The target is the copper chaperone CopZ from Spirochaetaceae, possibly a single domain of the protein. The site, formed by helical surface and neighboring loops, is addressed by a 223-residue antibody Fv. All structures here are modeled, so every effect on binding is a prediction rather than a measurement.

Target sequence: MGLFGLSRGSVEYRVPAMNCGHCEAKITGAVRGVAGVKKARASAPEKRLVLEYRGDTAPDLAAVNAVLKPLGFEAQPVQEQ

Starting Fv: VH: EVQLVESGGGLVQPGGSLRLSCAASEFTFSDYGMSWVRQAPGKGLEWVSVIWSSGQIYYADSVKGRFTISRDNSKNTLYLQMNSLRAEDTGVYYCARNDYTTLDYWGQGTLVTVSS VL: DIQMTQSPSSLSASVGDRVTITCQASQDIIFFVNWYQQKPGKAPKLLIFDASNLQTGVPSRFSASGSGTDFTFTISSLQPEDIATYYCHQDLRPPWTFGQGTRLEIK

Predicted structure:
């Protein structure tokens, strides 16, 4: 995956309560305050949140939820097969 | 249009208890978070508590341990159980609907007076 | 906790004037600011959410802007029915907090 040498990480979560465009903006705005998060993208139709970060360490899910749960959202790991 | 009607306010002595109710109508109550916001006479607004549709609950530090927010979705009703009341709890208590974190509709309020 | 400081605490203006109220957050709250109007003896009413979005049914003379810590609320042409106290409100991090309010009177 690193053939092109871009030093950028991303992680994806489910956010079941994300139902609208306002939710997208609130979620992405809130998670920008989490240590290590450089960009956030959200999709209400897919109920997905993608966090981009630099370096070797993904943002801590507990830290993400510390800002989201008080706002009525919850980020969950994407289920794998 | 969204309607929120608070009740249960009154005069109570310090250390006493009251239970406030907020009857909701004209929207799907179970889909929304609900908040209590209070206002002391002649003062500004103070958020008190929220209960989300998930059941998650948050309180202002000034009421934590004394107040309990709850909801009964089958009755479209929000509650605030207030125990160990203090003079500084005096004010008008508003029920408000959360459109996510924004308080988009408010009731008319119910007056709570804590006085000896 | 995040403190919201409004300025001014009160003001008087004439019908037709442009009115500006500011709100400063003690921490970066991005765009998590709402503005409420409370007429005497009435419940608060949401006017503006997410720093700049006008709530449905609110007249276009109301507007707001800002990001980070400094936020501004404007009435472009004051009307008699705008007599009220105006509150800013941060909703990024509980406890959610309001500014102390700005009482607006008509001369």
């Amino acid at each position: 995956m690193g053939l092109f040498g871009l030093s950028r990480g991303s992680v994806e979560y489910r956010v079941p309560a994300m139902n609208c465009g306002h939710c997208e903006a609130k979620i992405t705005g809130a998670v920008r305050g989490v240590a290590g998060v450089k960009k956030a993208r959200a999709s209400a139709p897919e109920k997905r949140l993608v966090l981009e970060y630099r370096g070797d360490t993904a943002p801590d899910l507990a830290a993400v939820n510390a800002v989201l749960k008080p706002l009525g959202f919850e980020a969950q790991p994407v289920q794998e097969q | 249009e969204v309607q929120l009607v608070e009740s249960g306010g009154g005069l109570v002595q310090p250390g006493g208890s009251l239970r406030l109710s907020c009857a909701a109508s004209e929207f799907t109550f179970s889909d929304y978070g609900m908040s209590w916001v209070r206002q002391a006479p002649g003062k500004g607004l103070e958020w008190v508590s929220v209960i989300w549709s998930s059941g998650q609950i948050y309180y202002a530090d000034s009421v934590k341990g004394r107040f309990t927010i709850s909801r009964d979705n089958s009755k479209n009703t929000l509650y605030l159980q207030m125990n160990s009341l203090r003079a500084e709890d005096t004010g008008v208590y508003y029920c408000a609907r959360n459109d996510y974190t924004t308080l988009d509709y408010w009731g008319q309020g119910t007056l709570v007076t804590v006085s000896s | 906790d995040i403190q919201m400081t409004q300025s001014p605490s009160s003001l008087s203006a004439s019908v037709g004037d442009r009115v500006t109220i500011t709100c400063q957050a003690s921490q970066d709250i991005i765009f998590f600011v709402n503005w409420y109007q409370q007429k005497p003896g009435k419940a608060p009413k949401l006017l503006i959410f997410d720093a700049s979005n006008l709530q449905t049914g609110v007249p276009s003379r109301f507007s707001a802007s800002g990001s980070g810590t400094d936020f501004t609320f404007t009435i472009s042409s004051l009307q008699p029915e705008d007599i009220a106290t105006y509150y800013c409100h941060q909703d990024l991090r509980p406890p959610w907090t309001f500014g102390q309010g700005t009482r607006l009177e008509i001369k």

Numbering runs sequentially along each chain. Initially, the heavy chain meets the target around C20, C23, K26 and K69 to F73, while the light chain covers H22 to A30 and reaches P70. Each mutant is made from and compared with the template, the best design up to that point.

## Mutant 1

Light-chain F32E with L92V seems to diminish predicted affinity sharply. In the template, light-chain F32 lies against target K26, G29 and A30, and light-chain L92 against A30. The mutant cannot be placed reliably. A charge and a shorter side chain may both suit this small nonpolar patch poorly. The template stays.

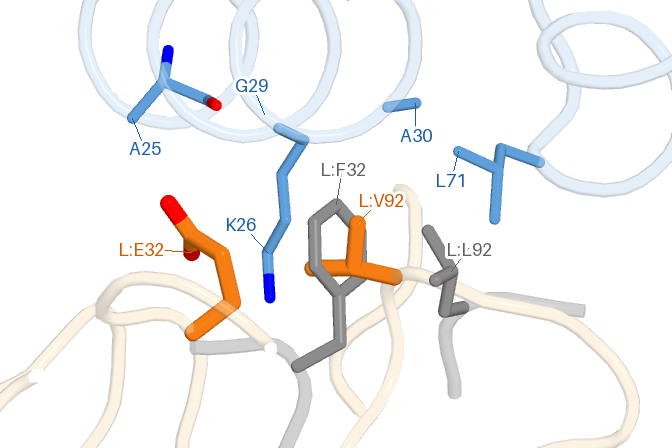
Light-chain F32E and L92V near target K26, G29 and A30, with old side chains gray, new ones orange and target residues blue. Here and below, any dashes link polar atoms that lie close in one sampled model; some don't hold up in repeat predictions, and the text doesn't count them.

## Mutant 2

With heavy-chain Y100F and light-chain F31W, the binder is expected to grip more loosely than the template. Heavy-chain Y100 contacts target C20, C23 and F73, and light-chain F31 contacts A25 and K26. No dependable pose emerges to show whether the missing hydroxyl or the larger ring is responsible. Both changes are dropped.

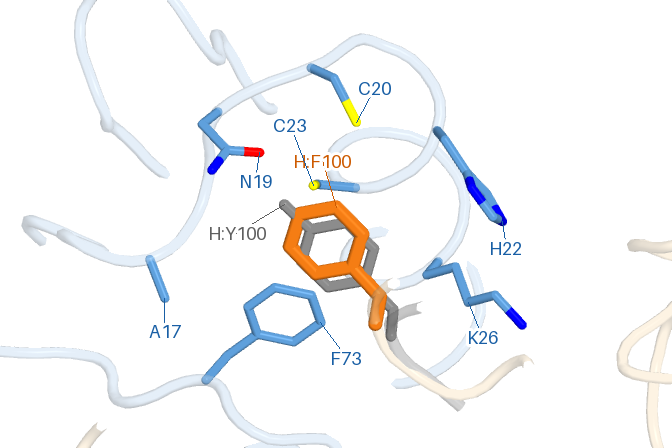
Heavy-chain Y100F beside target C20, C23 and F73.

## Mutant 3

Heavy-chain Y100I moves predicted binding upward. Isoleucine keeps the tyrosine's contacts with target C23 and F73, gives up C20, and adds H22 and K26. A compact, branched side chain may settle against this helix more easily than a long aromatic one. This mutant becomes the template.

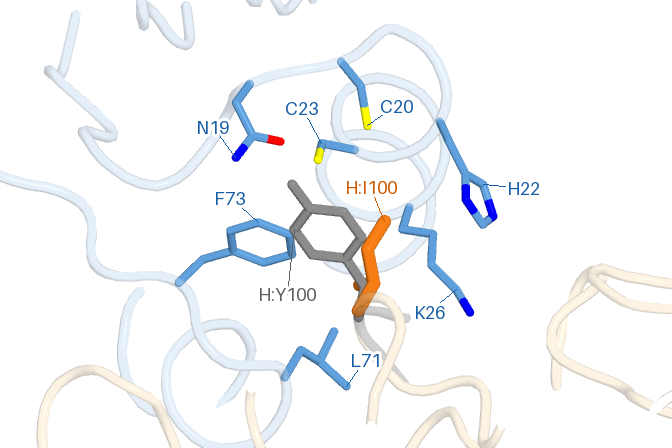
Heavy-chain Y100I among target C20, H22, C23, K26 and F73.

## Mutant 4

Light-chain D50P with D91N leaves modeled affinity far below the template's. Both aspartates form salt bridges with target K26, and light-chain D50 also hydrogen-bonds to H22. The mutant's placement is uncertain. Removing both charges beside the lysine is a plausible cause, although proline could also distort CDR-L2. Neither change is kept.

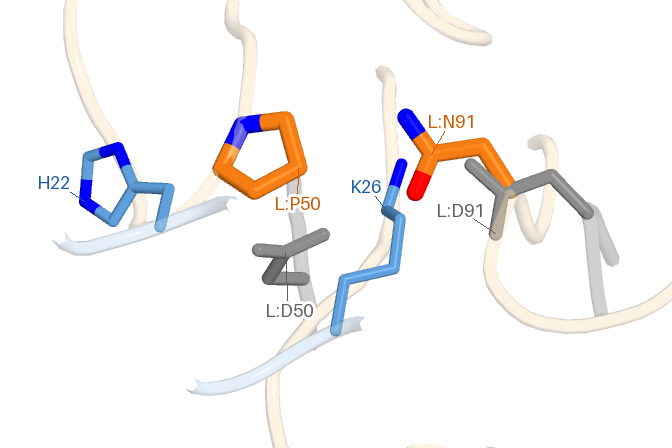
Light-chain D50P and D91N near target H22 and K26.

## Mutant 5

Here heavy-chain I100H with light-chain W96Y raises predicted binding greatly. The histidine retains contact with target C23 and F73 and hydrogen-bonds to N19. Light-chain W96 only grazed target P70, whereas the tyrosine hydrogen-bonds to its backbone. Light-chain F32 also reaches L71, while the bond from heavy-chain W52 to P70 and the salt bridge from light-chain D91 to K26 disappear.

The new polar contacts may outweigh those losses, but the credit cannot be divided between the changes. Both enter the template.

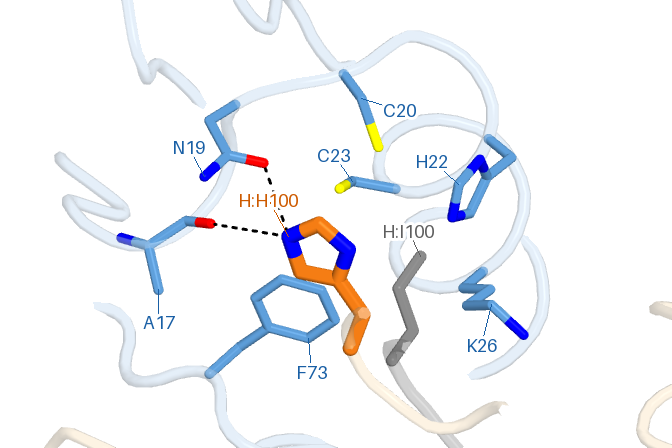
Heavy-chain I100H near target N19, C23 and F73.

## Mutant 6

Heavy-chain W52T with T101R appears to hurt modeled binding severely. Heavy-chain W52 covers target P70, L71 and G72, while heavy-chain T101 hydrogen-bonds to K26 and touches L71. The mutant has no trustworthy pose. Threonine probably covers less surface than tryptophan, and arginine would bring positive charge close to the lysine. The template is unchanged.

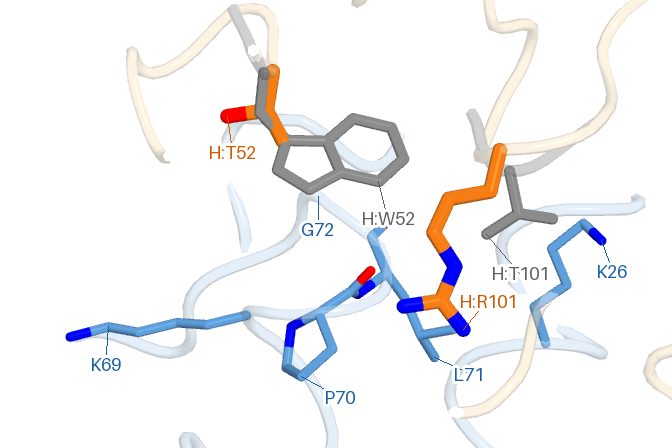
Heavy-chain W52T and T101R, laid onto the template's pose, near target K26, P70, L71 and G72.

## Mutant 7

Heavy-chain H100N with light-chain F31Y seems to reduce predicted affinity greatly. The model no longer settles on a binding position. Asparagine might replace the histidine's hydrogen bond to target N19, but offers no ring for C23 and F73. The tyrosine adds a hydroxyl where light-chain F31 met A25 and K26. Either could be costly, and both are discarded.

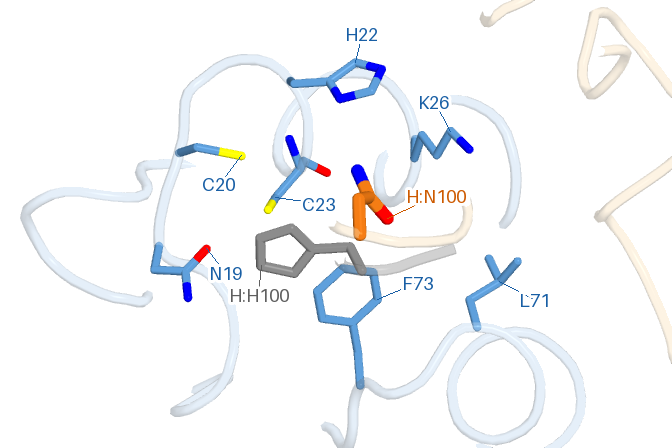
Heavy-chain H100N beside target N19, C23 and F73.

## Mutant 8

Once heavy-chain S54N is made, the binder is expected to hold about as tightly as the template. The serine has no persistent target contact, and asparagine only brushes G72 and E74, suggesting a peripheral position. Heavy-chain H100 gains contact with C20 to no evident benefit. The serine stays.

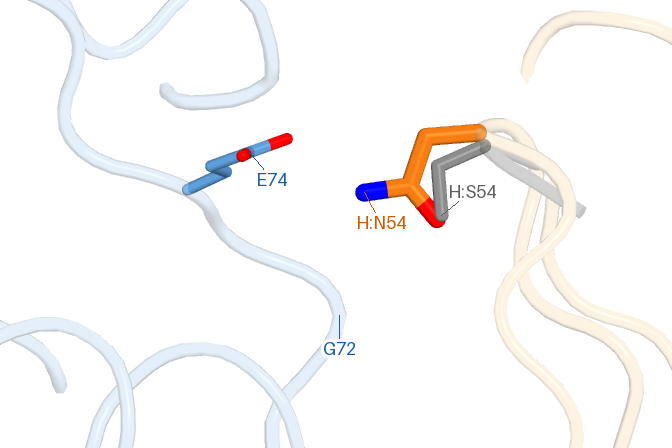
Heavy-chain S54N near target G72 and E74.

## Mutant 9

Light-chain I30F sends predicted binding steeply downward. Isoleucine lightly touches target G29 and A30, and phenylalanine skims only G29. Heavy-chain W52 regains its bond to P70 and light-chain D91 its salt bridge with K26, so the contacts do not explain the loss. The template keeps isoleucine.

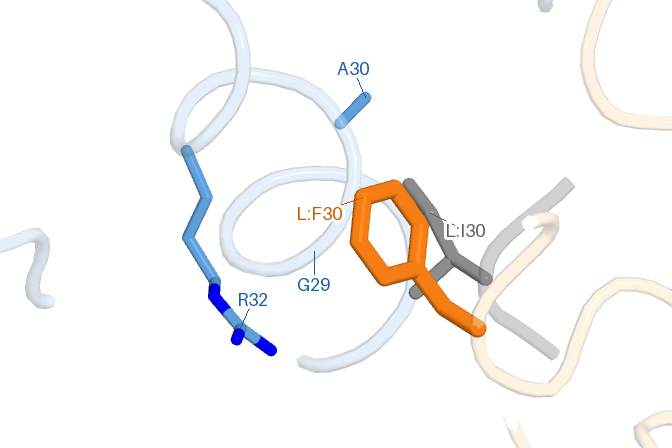
Light-chain I30F near target G29, A30 and R32.

## Mutant 10

Heavy-chain Y58T with light-chain F31Y gives much lower modeled affinity than the template. Heavy-chain Y58 rests against target K69 and P70, a surface that threonine may be too short to reach. Light-chain F31Y again alters the ring beside A25 and K26, but is never tested alone. The pose is unresolved, and neither change is retained.

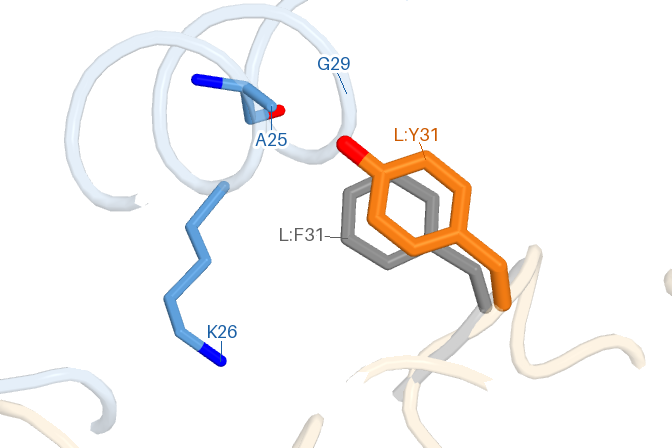
Light-chain F31Y, laid onto the template's pose, near target A25, K26 and G29.

## Mutant 11

Here heavy-chain H100L lowers predicted binding substantially. Leucine touches target C20, H22, C23, K26 and F73 but cannot hydrogen-bond to N19. Light-chain D50 gains a bond to H22 and light-chain D91 a salt bridge with K26, without making up the difference. This single change suggests that histidine's shape and polarity matter more than broad nonpolar contact. Histidine remains.

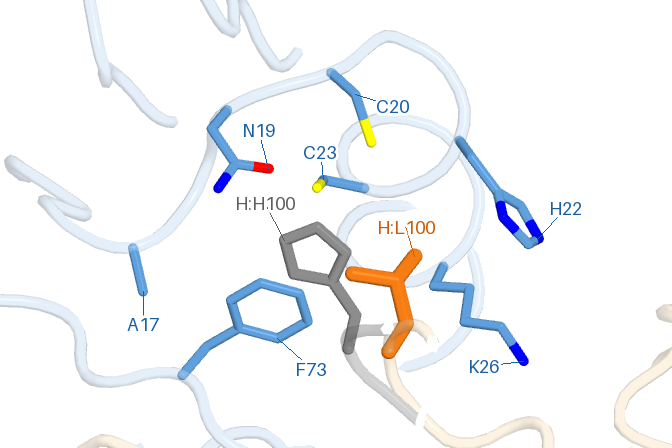
Heavy-chain H100L among target N19, C20, H22, C23, K26 and F73.

## Mutant 12

Heavy-chain W52Y seems to matter little for modeled binding. Tyrosine covers target P70, L71 and G72 as tryptophan does, and adds a hydrogen bond to the P70 backbone. Either aromatic side chain apparently supplies the flat face this stretch suits. The template retains tryptophan.

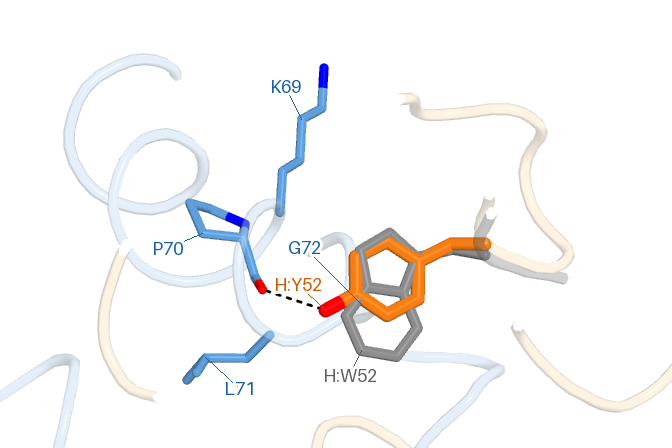
Heavy-chain W52Y against target P70, L71 and G72.

## Mutant 13

Light-chain F31G with Y96W seems to weaken predicted affinity markedly. Glycine loses the contacts with target A25 and K26, and the restored tryptophan touches L71 instead of bonding to P70. The binder shifts, gaining some contacts but losing others, including the salt bridge from light-chain D50 to K26 and the contact of heavy-chain H100 with F73. Either change could drive this rearrangement, and neither is adopted.

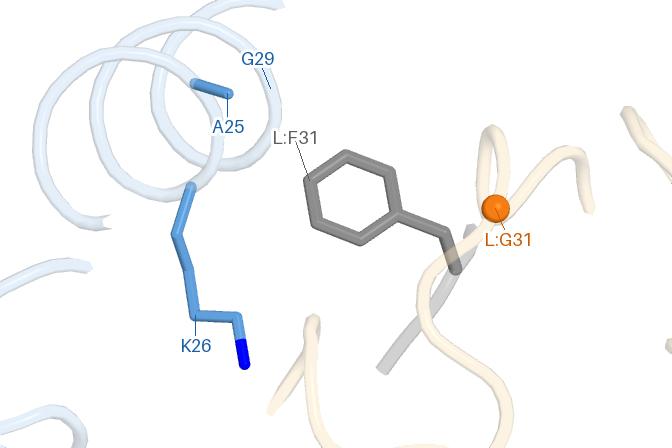
Light-chain F31G near target A25, K26 and G29.

## Mutant 14

With heavy-chain D99L and light-chain L92W, the binder is predicted to grip about as firmly as the template. Heavy-chain position 99 makes no lasting target contact in either form. Light-chain L92 grazes target P70 and L71, whereas tryptophan lies against A30 and L71. Heavy-chain W52 regains its bond to P70, but heavy-chain H100 loses its bond to N19 and light-chain P94 leaves P70. Gains and losses may cancel, and the template stands.

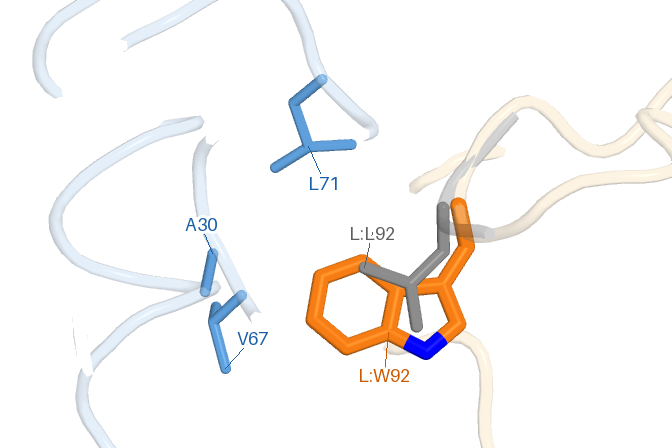
Light-chain L92W near target A30, V67 and L71.

## Mutant 15

For heavy-chain H100V with T101E, predicted binding falls steeply. The template uses these positions to hydrogen-bond to target N19 and K26, and the mutant finds no reliable pose. Valine lacks histidine's polar ring, and glutamate, though opposite in charge to K26, may fit poorly beside L71 and the nearby light-chain aspartates. Both are set aside.

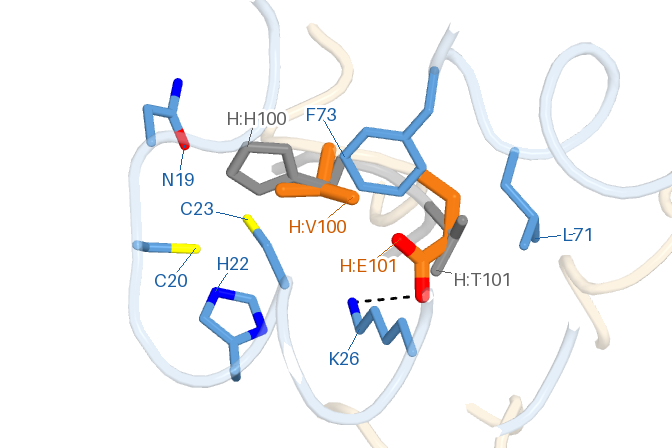
Heavy-chain H100V and T101E near target N19, K26, L71 and F73.

## Mutant 16

Light-chain D91G improves modeled affinity over the template. The aspartate by now only brushes target K26 and L71, and glycine keeps just a faint contact with L71. Heavy-chain H100 gains a hydrogen bond to the L71 backbone while leaving C23. Light-chain F31 and F32 gain contact with G29 and release K26 and L71, respectively.

Removing a charge that lacks a steady partner may let the neighboring side chains settle better. This mutant becomes the template.

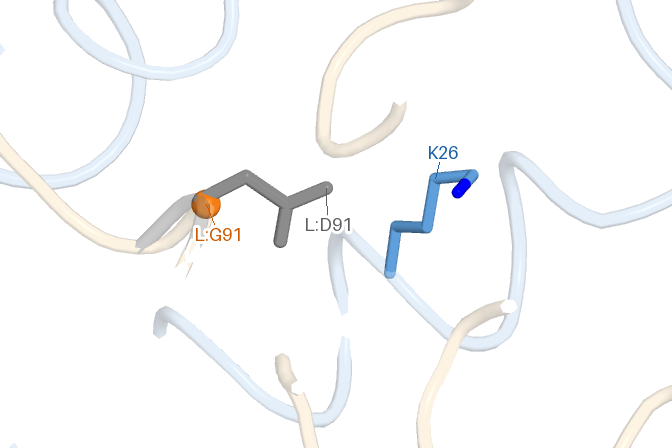
Light-chain D91G near target K26.

## Mutant 17

Here light-chain N53H with R93Y keeps predicted binding steady. The histidine makes fuller contact with target H22 than asparagine did, while the tyrosine loses the arginine's slight touch on P70. Heavy-chain T101 also loses some contact with K26. Both positions appear peripheral, and the changes are not carried forward.

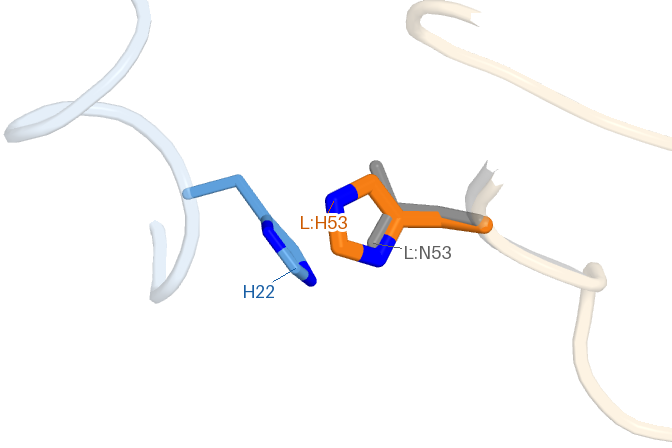
Light-chain N53H beside target H22.

## Mutant 18

Heavy-chain Q56N seems to make little difference to predicted binding. Both amides only skim target K69, so shortening the side chain probably sacrifices little. Glutamine is kept.

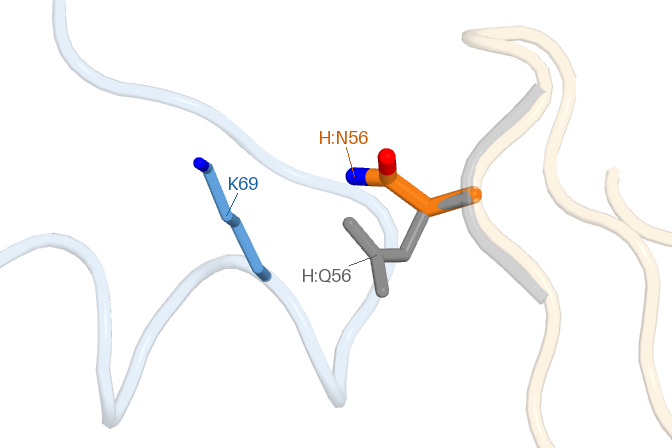
Heavy-chain Q56N near target K69.

## Final design

The best design is mutant 16, which differs from the start by heavy-chain Y100H and light-chain D91G and W96Y. It is predicted to bind far better than the starting Fv, and its interface is modeled with confidence.

Final Fv: VH: EVQLVESGGGLVQPGGSLRLSCAASEFTFSDYGMSWVRQAPGKGLEWVSVIWSSGQIYYADSVKGRFTISRDNSKNTLYLQMNSLRAEDTGVYYCARNDHTTLDYWGQGTLVTVSS VL: DIQMTQSPSSLSASVGDRVTITCQASQDIIFFVNWYQQKPGKAPKLLIFDASNLQTGVPSRFSASGSGTDFTFTISSLQPEDIATYYCHQGLRPPYTFGQGTRLEIK

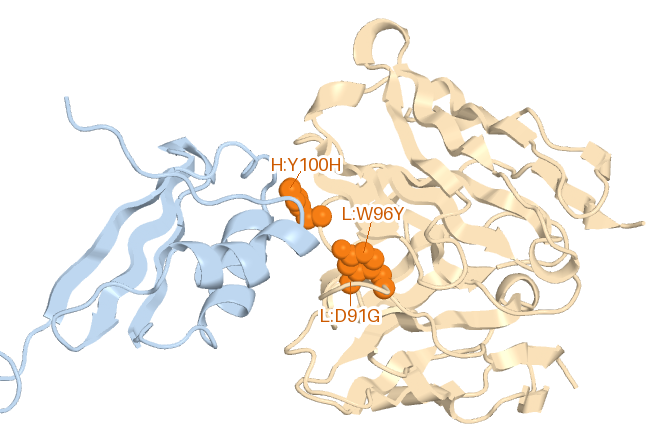
The final complex, with the target pale blue, the binder pale orange and side chains that differ from the start as orange spheres.

## What the target wants

The predictions favor a polar ring at heavy-chain position 100. In the final model, histidine hydrogen-bonds to target N19 and the backbones of A17 and L71, and lies against A17, K26 and F73. Target K26 pairs with an acid at light-chain 50 and a small hydroxyl side chain at heavy-chain 101, while glycine is preferred to a second acid at light-chain 91.

Around target P70, the models favor aromatic side chains: tryptophan or tyrosine at heavy-chain 52, tyrosine at heavy-chain 58, and tyrosine at light-chain 96 for its backbone hydrogen bond. Light-chain F31, F32 and F49 cover the helix from H22 to A30. Support for most of these residues comes from their contacts and from paired changes, so their individual contributions remain uncertain.

The predictions argue most directly against leucine at heavy-chain 100 and phenylalanine at light-chain 30. They also discourage combinations that remove the aromatic contacts or put a charge at heavy-chain 101. Conservative changes at the rim, such as heavy-chain 54 and 56, are tolerated but bring no expected gain.